How does a protein grip a surface where greasy methionines and isoleucines lie among acidic side chains, mostly on β-strands? It has to cover the nonpolar groups without stranding charges or backbone amides away from water. Our target is a DUF4926 domain-containing protein from Cytophagales, and our binder is a nanobody. None of these binders was made or assayed; structures and outcomes alike are computed.

Target: MDELKLYNVVALTRAISEHNLRRGDIGVLIDIGPNSHYMLEFADRNGVTYAMPIVSIEGLIKVYLHADMVE

Starting nanobody: EVQLVESGGGVVQPGGSLRLSCAASGFTFSDYFLYWYRQAAGIERELIASIDPKGVPSYVDSVKGRFTISRDNSENTMYLQMNSLRAEDTGLYYCAAKDKRNPGRRTPGGALYWGQGTLVTVSS

Folding the sequences together gives this model.
Amino acid sequence: MDELKLYNVVALTRAISEHNLRRGDIGVLIDIGPNSHYMLEFADRNGVTYAMPIVSIEGLIKVYLHADMVE
Amino acid sequence: EVQLVESGGGVVQPGGSLRLSCAASGFTFSDYFLYWYRQAAGIERELIASIDPKGVPSYVDSVKGRFTISRDNSENTMYLQMNSLRAEDTGLYYCAAKDKRNPGRRTPGGALYWGQGTLVTVSS
């Protein structure tokens, strides 16, 4: 698996029902915690954060956007 | 203007319990995501728990089941109940806060407000 870095775009591999998040929901990695745990940010279309859970590496995958493939 | 003040640290034996508090001022507490971090000597500060504006918690695996984060919006205070403490839990515990309207991807590292820390020592 490619190394996760700050501001990578990620998708959930499984739901997090206590945060009303579904498998496949897309967020941004905004902090790197210990033991392969990451703080993710999910924001609405108005830029307001509606969830910011701590997720282990097994619960996410890196999403490759067109911008990530340039440079 | 924004202030976070931790309290409740101390010395405790393994298996013991402590309750940390984080008193906040200078902002609309209910609009903020809140966090506990800890720092052991010689190690970078590490995230251990978070709680969102609605009170939904998240934890790293090393503290899950032993620590409980909570918030009281009427008292502008966040708490960390620490049970079954171990020697590896020793460190300086910091609270941190982030406004839900200020996405971290636009102000990385600068989006969080920090307290000064409260020391927890777990020793036999």
């Amino acid at each position: 698996m490619d190394e996760l870095k700050l501001y990578n775009v990620v998708a959930l591999t499984r739901a997090i029902s206590e945060h009303n998040l579904r498998r496949g929901d897309i967020g941004v990695l905004i902090d790197i915690g210990p033991n392969s745990h990451y703080m993710l940010e999910f924001a609405d279309r108005n830029g307001v954060t509606y969830a910011m859970p701590i997720v282990s590496i097994e619960g996410l995958i890196k999403v490759y956007l067109h911008a990530d493939m340039v440079e | 203007e924004v202030q976070l003040v931790e309290s409740g640290g101390g010395v405790v034996q393994p298996g013991g319990s402590l309750r940390l508090s984080c008193a906040a001022s200078g902002f609309t507490f209910s609009d903020y995501f809140l966090y506990w971090y800890r720092q052991a000597a010689g190690i970078e500060r590490e995230l251990i728990a978070s709680i969102d504006p609605k009170g939904v918690p998240s934890y790293v695996d090393s503290v899950k089941g032993r620590f409980t984060i909570s918030r009281d919006n009427s008292e502008n205070t966040m708490y960390l109940q620490m049970n079954s403490l171990r020697a590896e839990d020793t460190g300086l515990y910091y609270c941190a806060a982030k406004d839900k309207r200020n996405p971290g991807r636009r102000t990385p590292g600068g989006a969080l407000y920090w307290g000064q820390g409260t020391l927890v020592t777990v020793s036999s």

Numbering runs sequentially along each chain, not by an antibody scheme. Each variant is built on the best design so far, the template.

Would a variant with threonine in place of Pro57 and alanine in place of Arg105 outcompete the starting nanobody? Plausibly not; they are predicted to be evenly matched. Neither docks convincingly, so contacts cannot tell us what these CDR2 and CDR3 substitutions do.

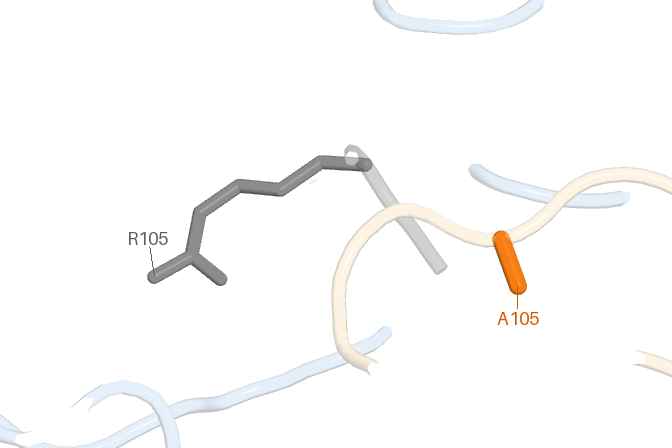
Alanine in place of Arg105, with the old binder overlaid on the new pose, old side chain gray, new orange, and no target residue (blue elsewhere) within range. Only one of the repeated predictions is pictured each time, with dashes for its possible hydrogen bonds; the description keeps to bonds found in a majority of the models.

Is a variant with lysine in place of Asp52, tyrosine in place of Ser58 and leucine in place of Pro103 predicted to bind more strongly? No, it appears weaker. These CDR2 and CDR3 changes leave the placement uncertain, and the loss unexplained.

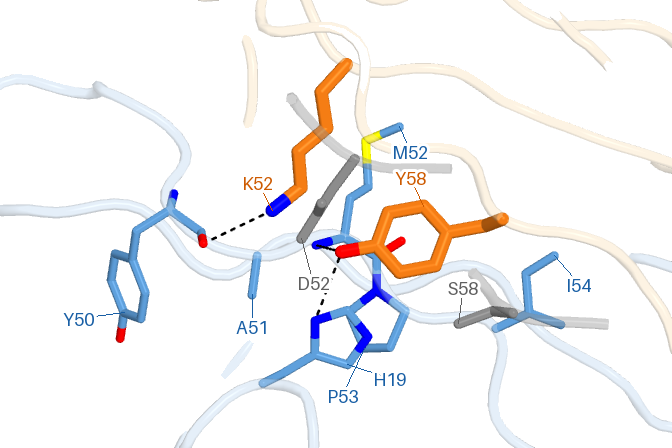
Tyrosine for Ser58 and lysine for Asp52, with target His19 and Tyr50 through Ile54.

Good or bad for predicted binding: isoleucine in place of both Phe33 in CDR1 and Val56 in CDR2? Bad. We still have no reliable complex to say why, and the starting design remains the template.

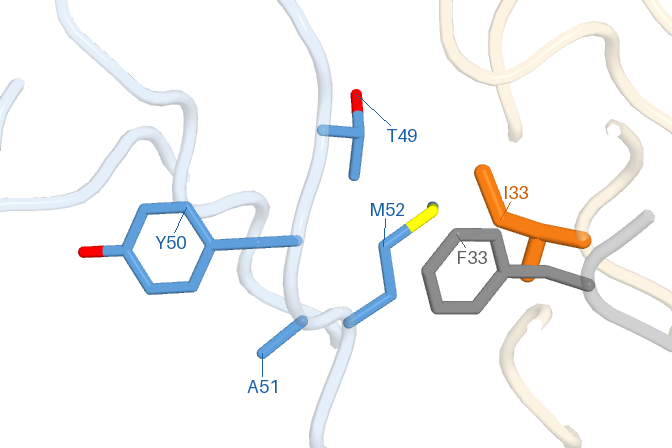
Isoleucine for Phe33, with target Thr49 through Met52.

Would isoleucine in place of Pro53, arginine in place of Asn102 and aspartate in place of Leu112 beat the template? Yes, they are predicted to, and a definite binding mode emerges. Arg102 in CDR3 grazes target Glu41, while Ile53 in CDR2 and Asp112 in CDR3 make no lasting contact. Charge attraction or altered loop shape may help, but no single substitution can be credited. All three carry forward.

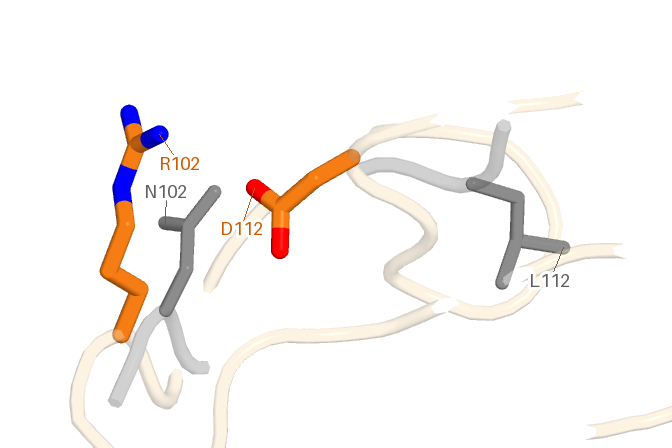
Arginine for Asn102 and aspartate for Leu112, with no target residue near enough to draw.

Is binding predicted to strengthen with serine in place of Phe33 and threonine in place of Lys98? No, it appears far weaker. In the template, Phe33 lies against target Thr49 through Met52, while Lys98 in CDR3 forms a salt bridge with target Glu41 and leans on Met52. The variant has no dependable placement, plausibly because small, neutral side chains replace neither the ring's surface nor the charge.

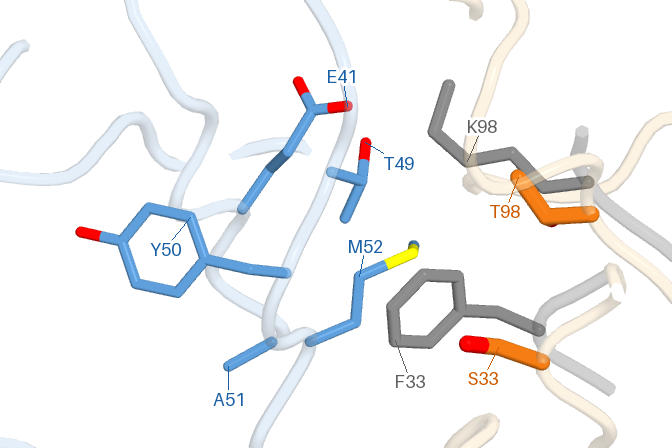
Serine for Phe33 and threonine for Lys98, with target Glu41 and Thr49 through Met52.

Good or bad: tryptophan in place of Tyr35, isoleucine in place of Tyr59 and histidine in place of Lys100? Neither, by prediction. Either ring at CDR1 position 35 covers target Met39 and Met52, and CDR2 position 59 gives up only glancing contacts. His100 in CDR3 loses the packing against target Val48 but keeps the backbone pairing with Thr49, which probably depends little on the side chain.

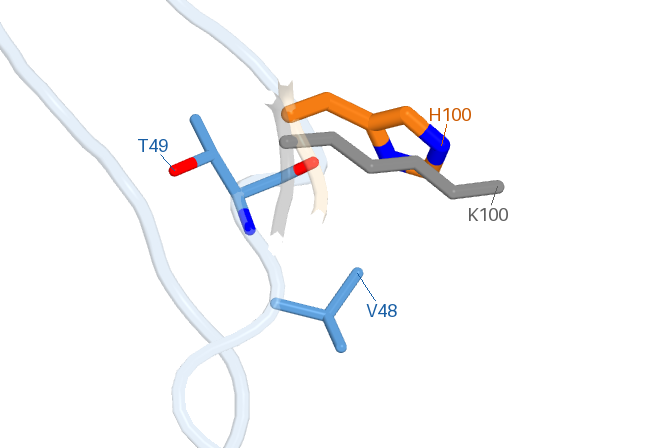
Histidine for Lys100, with target Val48 and Thr49.

Would methionine in place of Tyr35 and serine in place of Asp52 outcompete the template? Yes, by a large predicted margin. Met35 meets the same target methionines, Met39 and Met52, and its flexible chain may fit them better than a ring. Ser52 drops the aspartate's hydrogen bond to target His19, but may spare the cost of desolvating a charge. Binder Gly109 also gains a backbone pairing with target Ile30. The substitutions share the credit and enter the template.

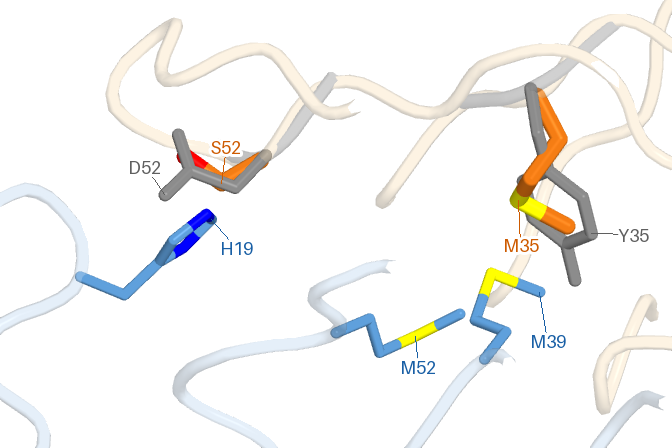
Methionine for Tyr35 and serine for Asp52, with target His19, Met39 and Met52.

Is a CDR2 with alanine in place of Val56, asparagine in place of Ser58 and glutamate in place of Tyr59 predicted to bind more strongly? No, far more weakly. Ala56 only skims target Glu18 and His19, where valine nestles. Asn58 still touches target Ile54 but loses serine's contact with Pro53 and its hydrogen bonds to His19 and the Ile54 backbone. Glu59 finds no steady partner. Together these changes probably loosen the loop's fit.

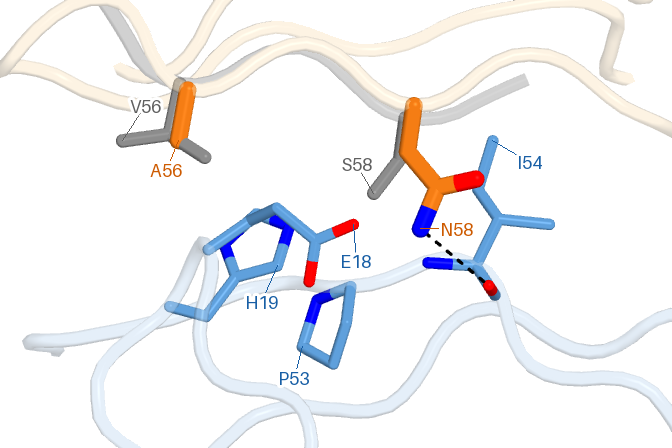
Asparagine for Ser58 and alanine for Val56, with target Glu18, His19, Pro53 and Ile54.

Good or bad for modelled binding: proline in place of Ile53 and glycine in place of Thr107? Neither. Binder position 53 makes no steady contact either way. In CDR3, Gly107 trades light contact with target Tyr7 and Ile30 for a backbone hydrogen bond to Tyr7, and the template stands.

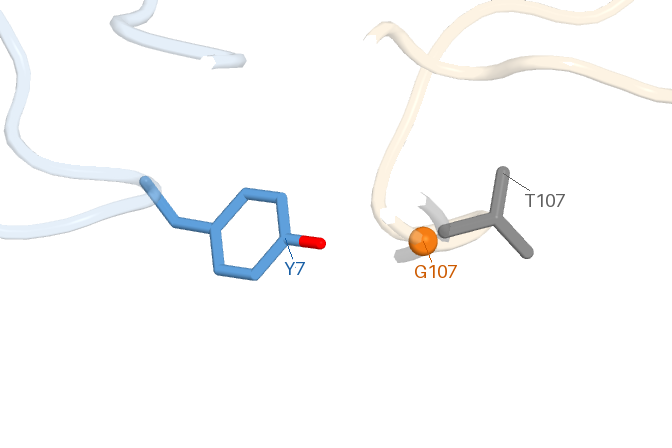
Glycine for Thr107, with target Tyr7.

Would aspartate in place of Ser50, histidine in place of Asp99 and serine in place of Thr107 outcompete the template? Yes, that is the prediction. In CDR2, Asp50 exchanges a hydrogen bond to the target's Met52 backbone for packing against Ile54. His99 and Ser107 hold no steady contact, but their CDR3 neighbours Lys98, Arg101 and Arg105 gain contacts with target Thr49, Val48 and Tyr7 respectively, while other loop contacts disappear. The benefit may be indirect, through a resettled loop. This variant becomes the template.

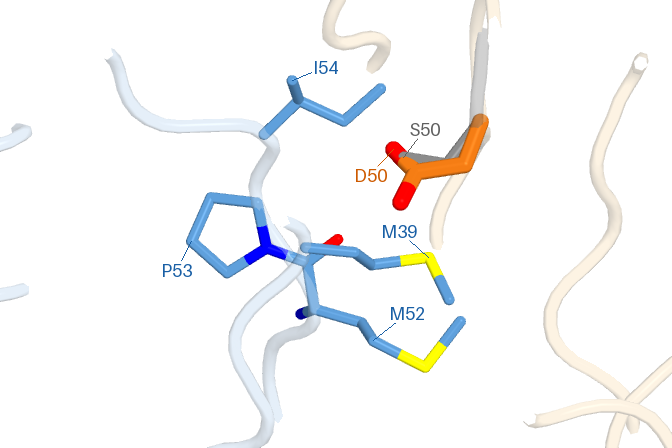
Aspartate for Ser50, with target Met39 and Met52 through Ile54.

Is stronger binding predicted with alanine in place of Val56 and phenylalanine in place of Tyr59? No, it appears comparable. Ala56 loses target Glu18 but keeps His19, and Phe59 brushes target His37 and Ile54 as tyrosine does. Since alanine is tolerated here, the earlier CDR2 loss more likely involves Asn58 or Glu59, although the template has since changed.

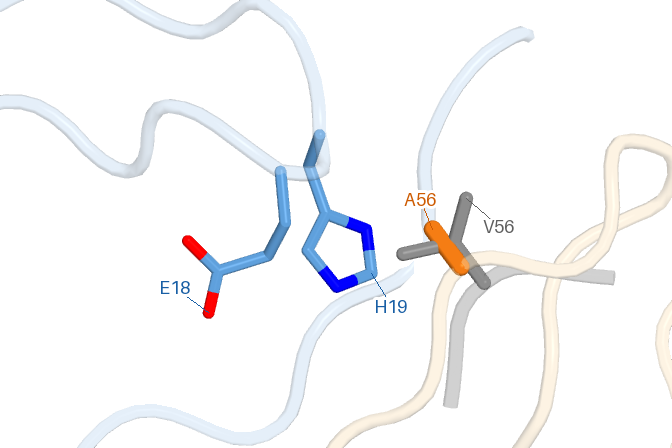
Alanine for Val56, with target Glu18 and His19.

Good or bad: tyrosine in place of Phe33, alanine in place of Pro103 and aspartate in place of Gly110? Bad, in the prediction. Tyr33 gains a hydrogen bond to the target's Thr49 backbone but loses Tyr50, and Ala103 loses a faint touch on target Glu41. Asp110 in CDR3 hydrogen-bonds to target Tyr7 and presses against Ile30, yet brings its negative charge near Glu41. Repulsion may outweigh the new bonds.

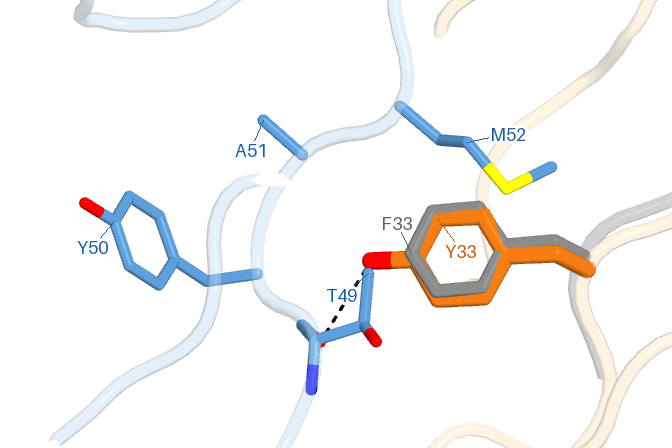
Tyrosine for Phe33, with target Thr49 through Met52.

Would histidine in place of Phe33 and tryptophan in place of Ser58 beat the template? No, this variant is expected to lose heavily, and it has no credible docked position. Histidine offers target Thr49 through Met52 a smaller, more polar ring, and tryptophan may be too bulky where serine tucks against target Pro53 and Ile54.

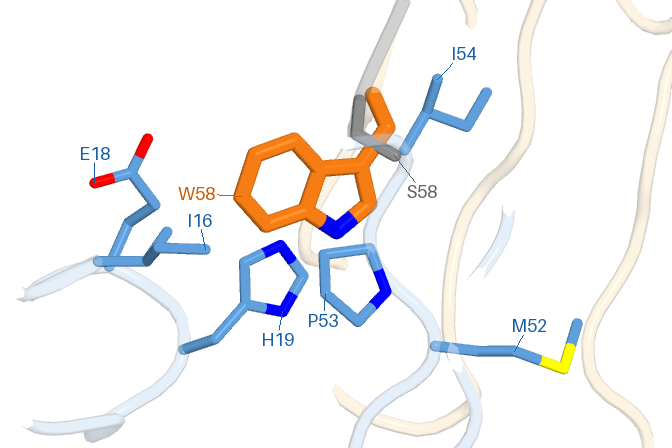
Tryptophan for Ser58, overlaid on the template's pose, with target Ile16, Glu18, His19 and Met52 through Ile54.

Is a variant with histidine in place of Phe33 and isoleucine in place of both Asp50 and Lys100 predicted to bind more strongly? No, it appears far weaker. Ile100 preserves lysine's contacts, and Ile50 adds target Met39 and Met52, though binder Met35 loses its hold on the latter. His33 hydrogen-bonds to the target's Thr49 backbone but abandons Tyr50 and Ala51. Poorer CDR1 packing is a plausible cause.

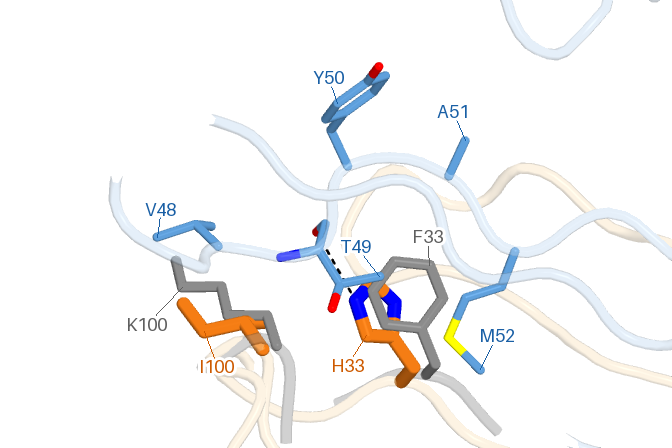
Histidine for Phe33 and isoleucine for Lys100, with target Val48 through Met52.

Good or bad for predicted binding: leucine in place of both Asp50 and Pro103, and alanine in place of Gly104? Very bad. Leu50 reaches target Met39 and Met52, but binder Met35 again loses Met52, and Phe33 loses target Tyr50. Leu103 and Ala104 let go of target Glu41, to which glycine's backbone hydrogen-bonds. Crowding by Leu50 or a distorted CDR3 could be responsible.

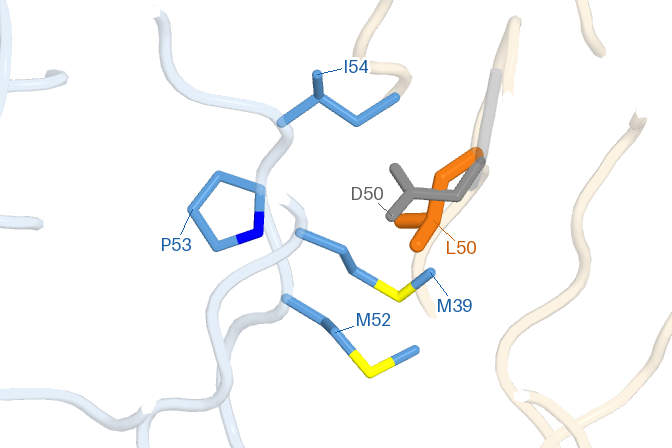
Leucine for Asp50, with target Met39 and Met52 through Ile54.

Would serine in place of Arg101, alanine in place of Ser107 and asparagine in place of Gly109, all in CDR3, outcompete the template? Plausibly not; the prediction is a near tie. Asn109 turns a passing contact with target Asp31 into a hydrogen bond, Ala107 grazes target Tyr7, and Ser101 loosens the hold on target Val48. Gain and loss may cancel.

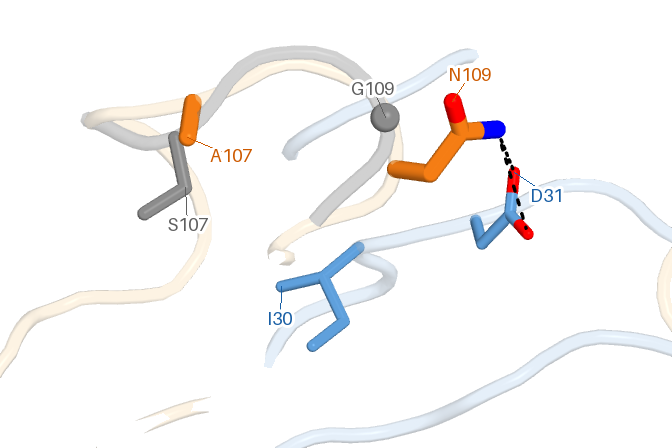
Asparagine for Gly109 and alanine for Ser107, with target Ile30 and Asp31.

The best design overall is therefore the template carrying Met35, Asp50, Ser52, Ile53, His99, Arg102, Ser107 and Asp112. It is predicted to bind far better than the start, with a confidently modelled interface.

Final nanobody: EVQLVESGGGVVQPGGSLRLSCAASGFTFSDYFLMWYRQAAGIERELIADISIKGVPSYVDSVKGRFTISRDNSENTMYLQMNSLRAEDTGLYYCAAKHKRRPGRRSPGGADYWGQGTLVTVSS

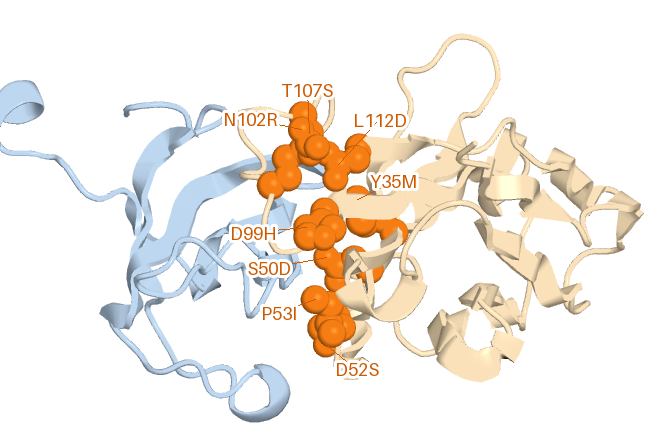
The final complex, target pale blue and binder pale orange, with side chains that differ from the start as orange spheres.

What, then, does this target want? The predictions favor a nonpolar centre, with binder Phe33 over target Thr49 through Met52 and a flexible Met35 beside it. Around that centre they favor a positive Lys98 facing target Glu41, a small Ser58 bonded to the target's Ile54 backbone, and backbone hydrogen bonds from binder positions 100 and 104 to target Thr49 and Glu41. Framework Tyr37 and Asp61, never varied, add hydrogen bonds to target Asp31 and His37.

Because the substitutions come in groups, the cautions are inferences. The predictions disfavor variants that replace Phe33, enlarge Ser58, put a branched hydrophobic residue at binder position 50 or bring an acid near target Glu41, even when new contacts appear in return.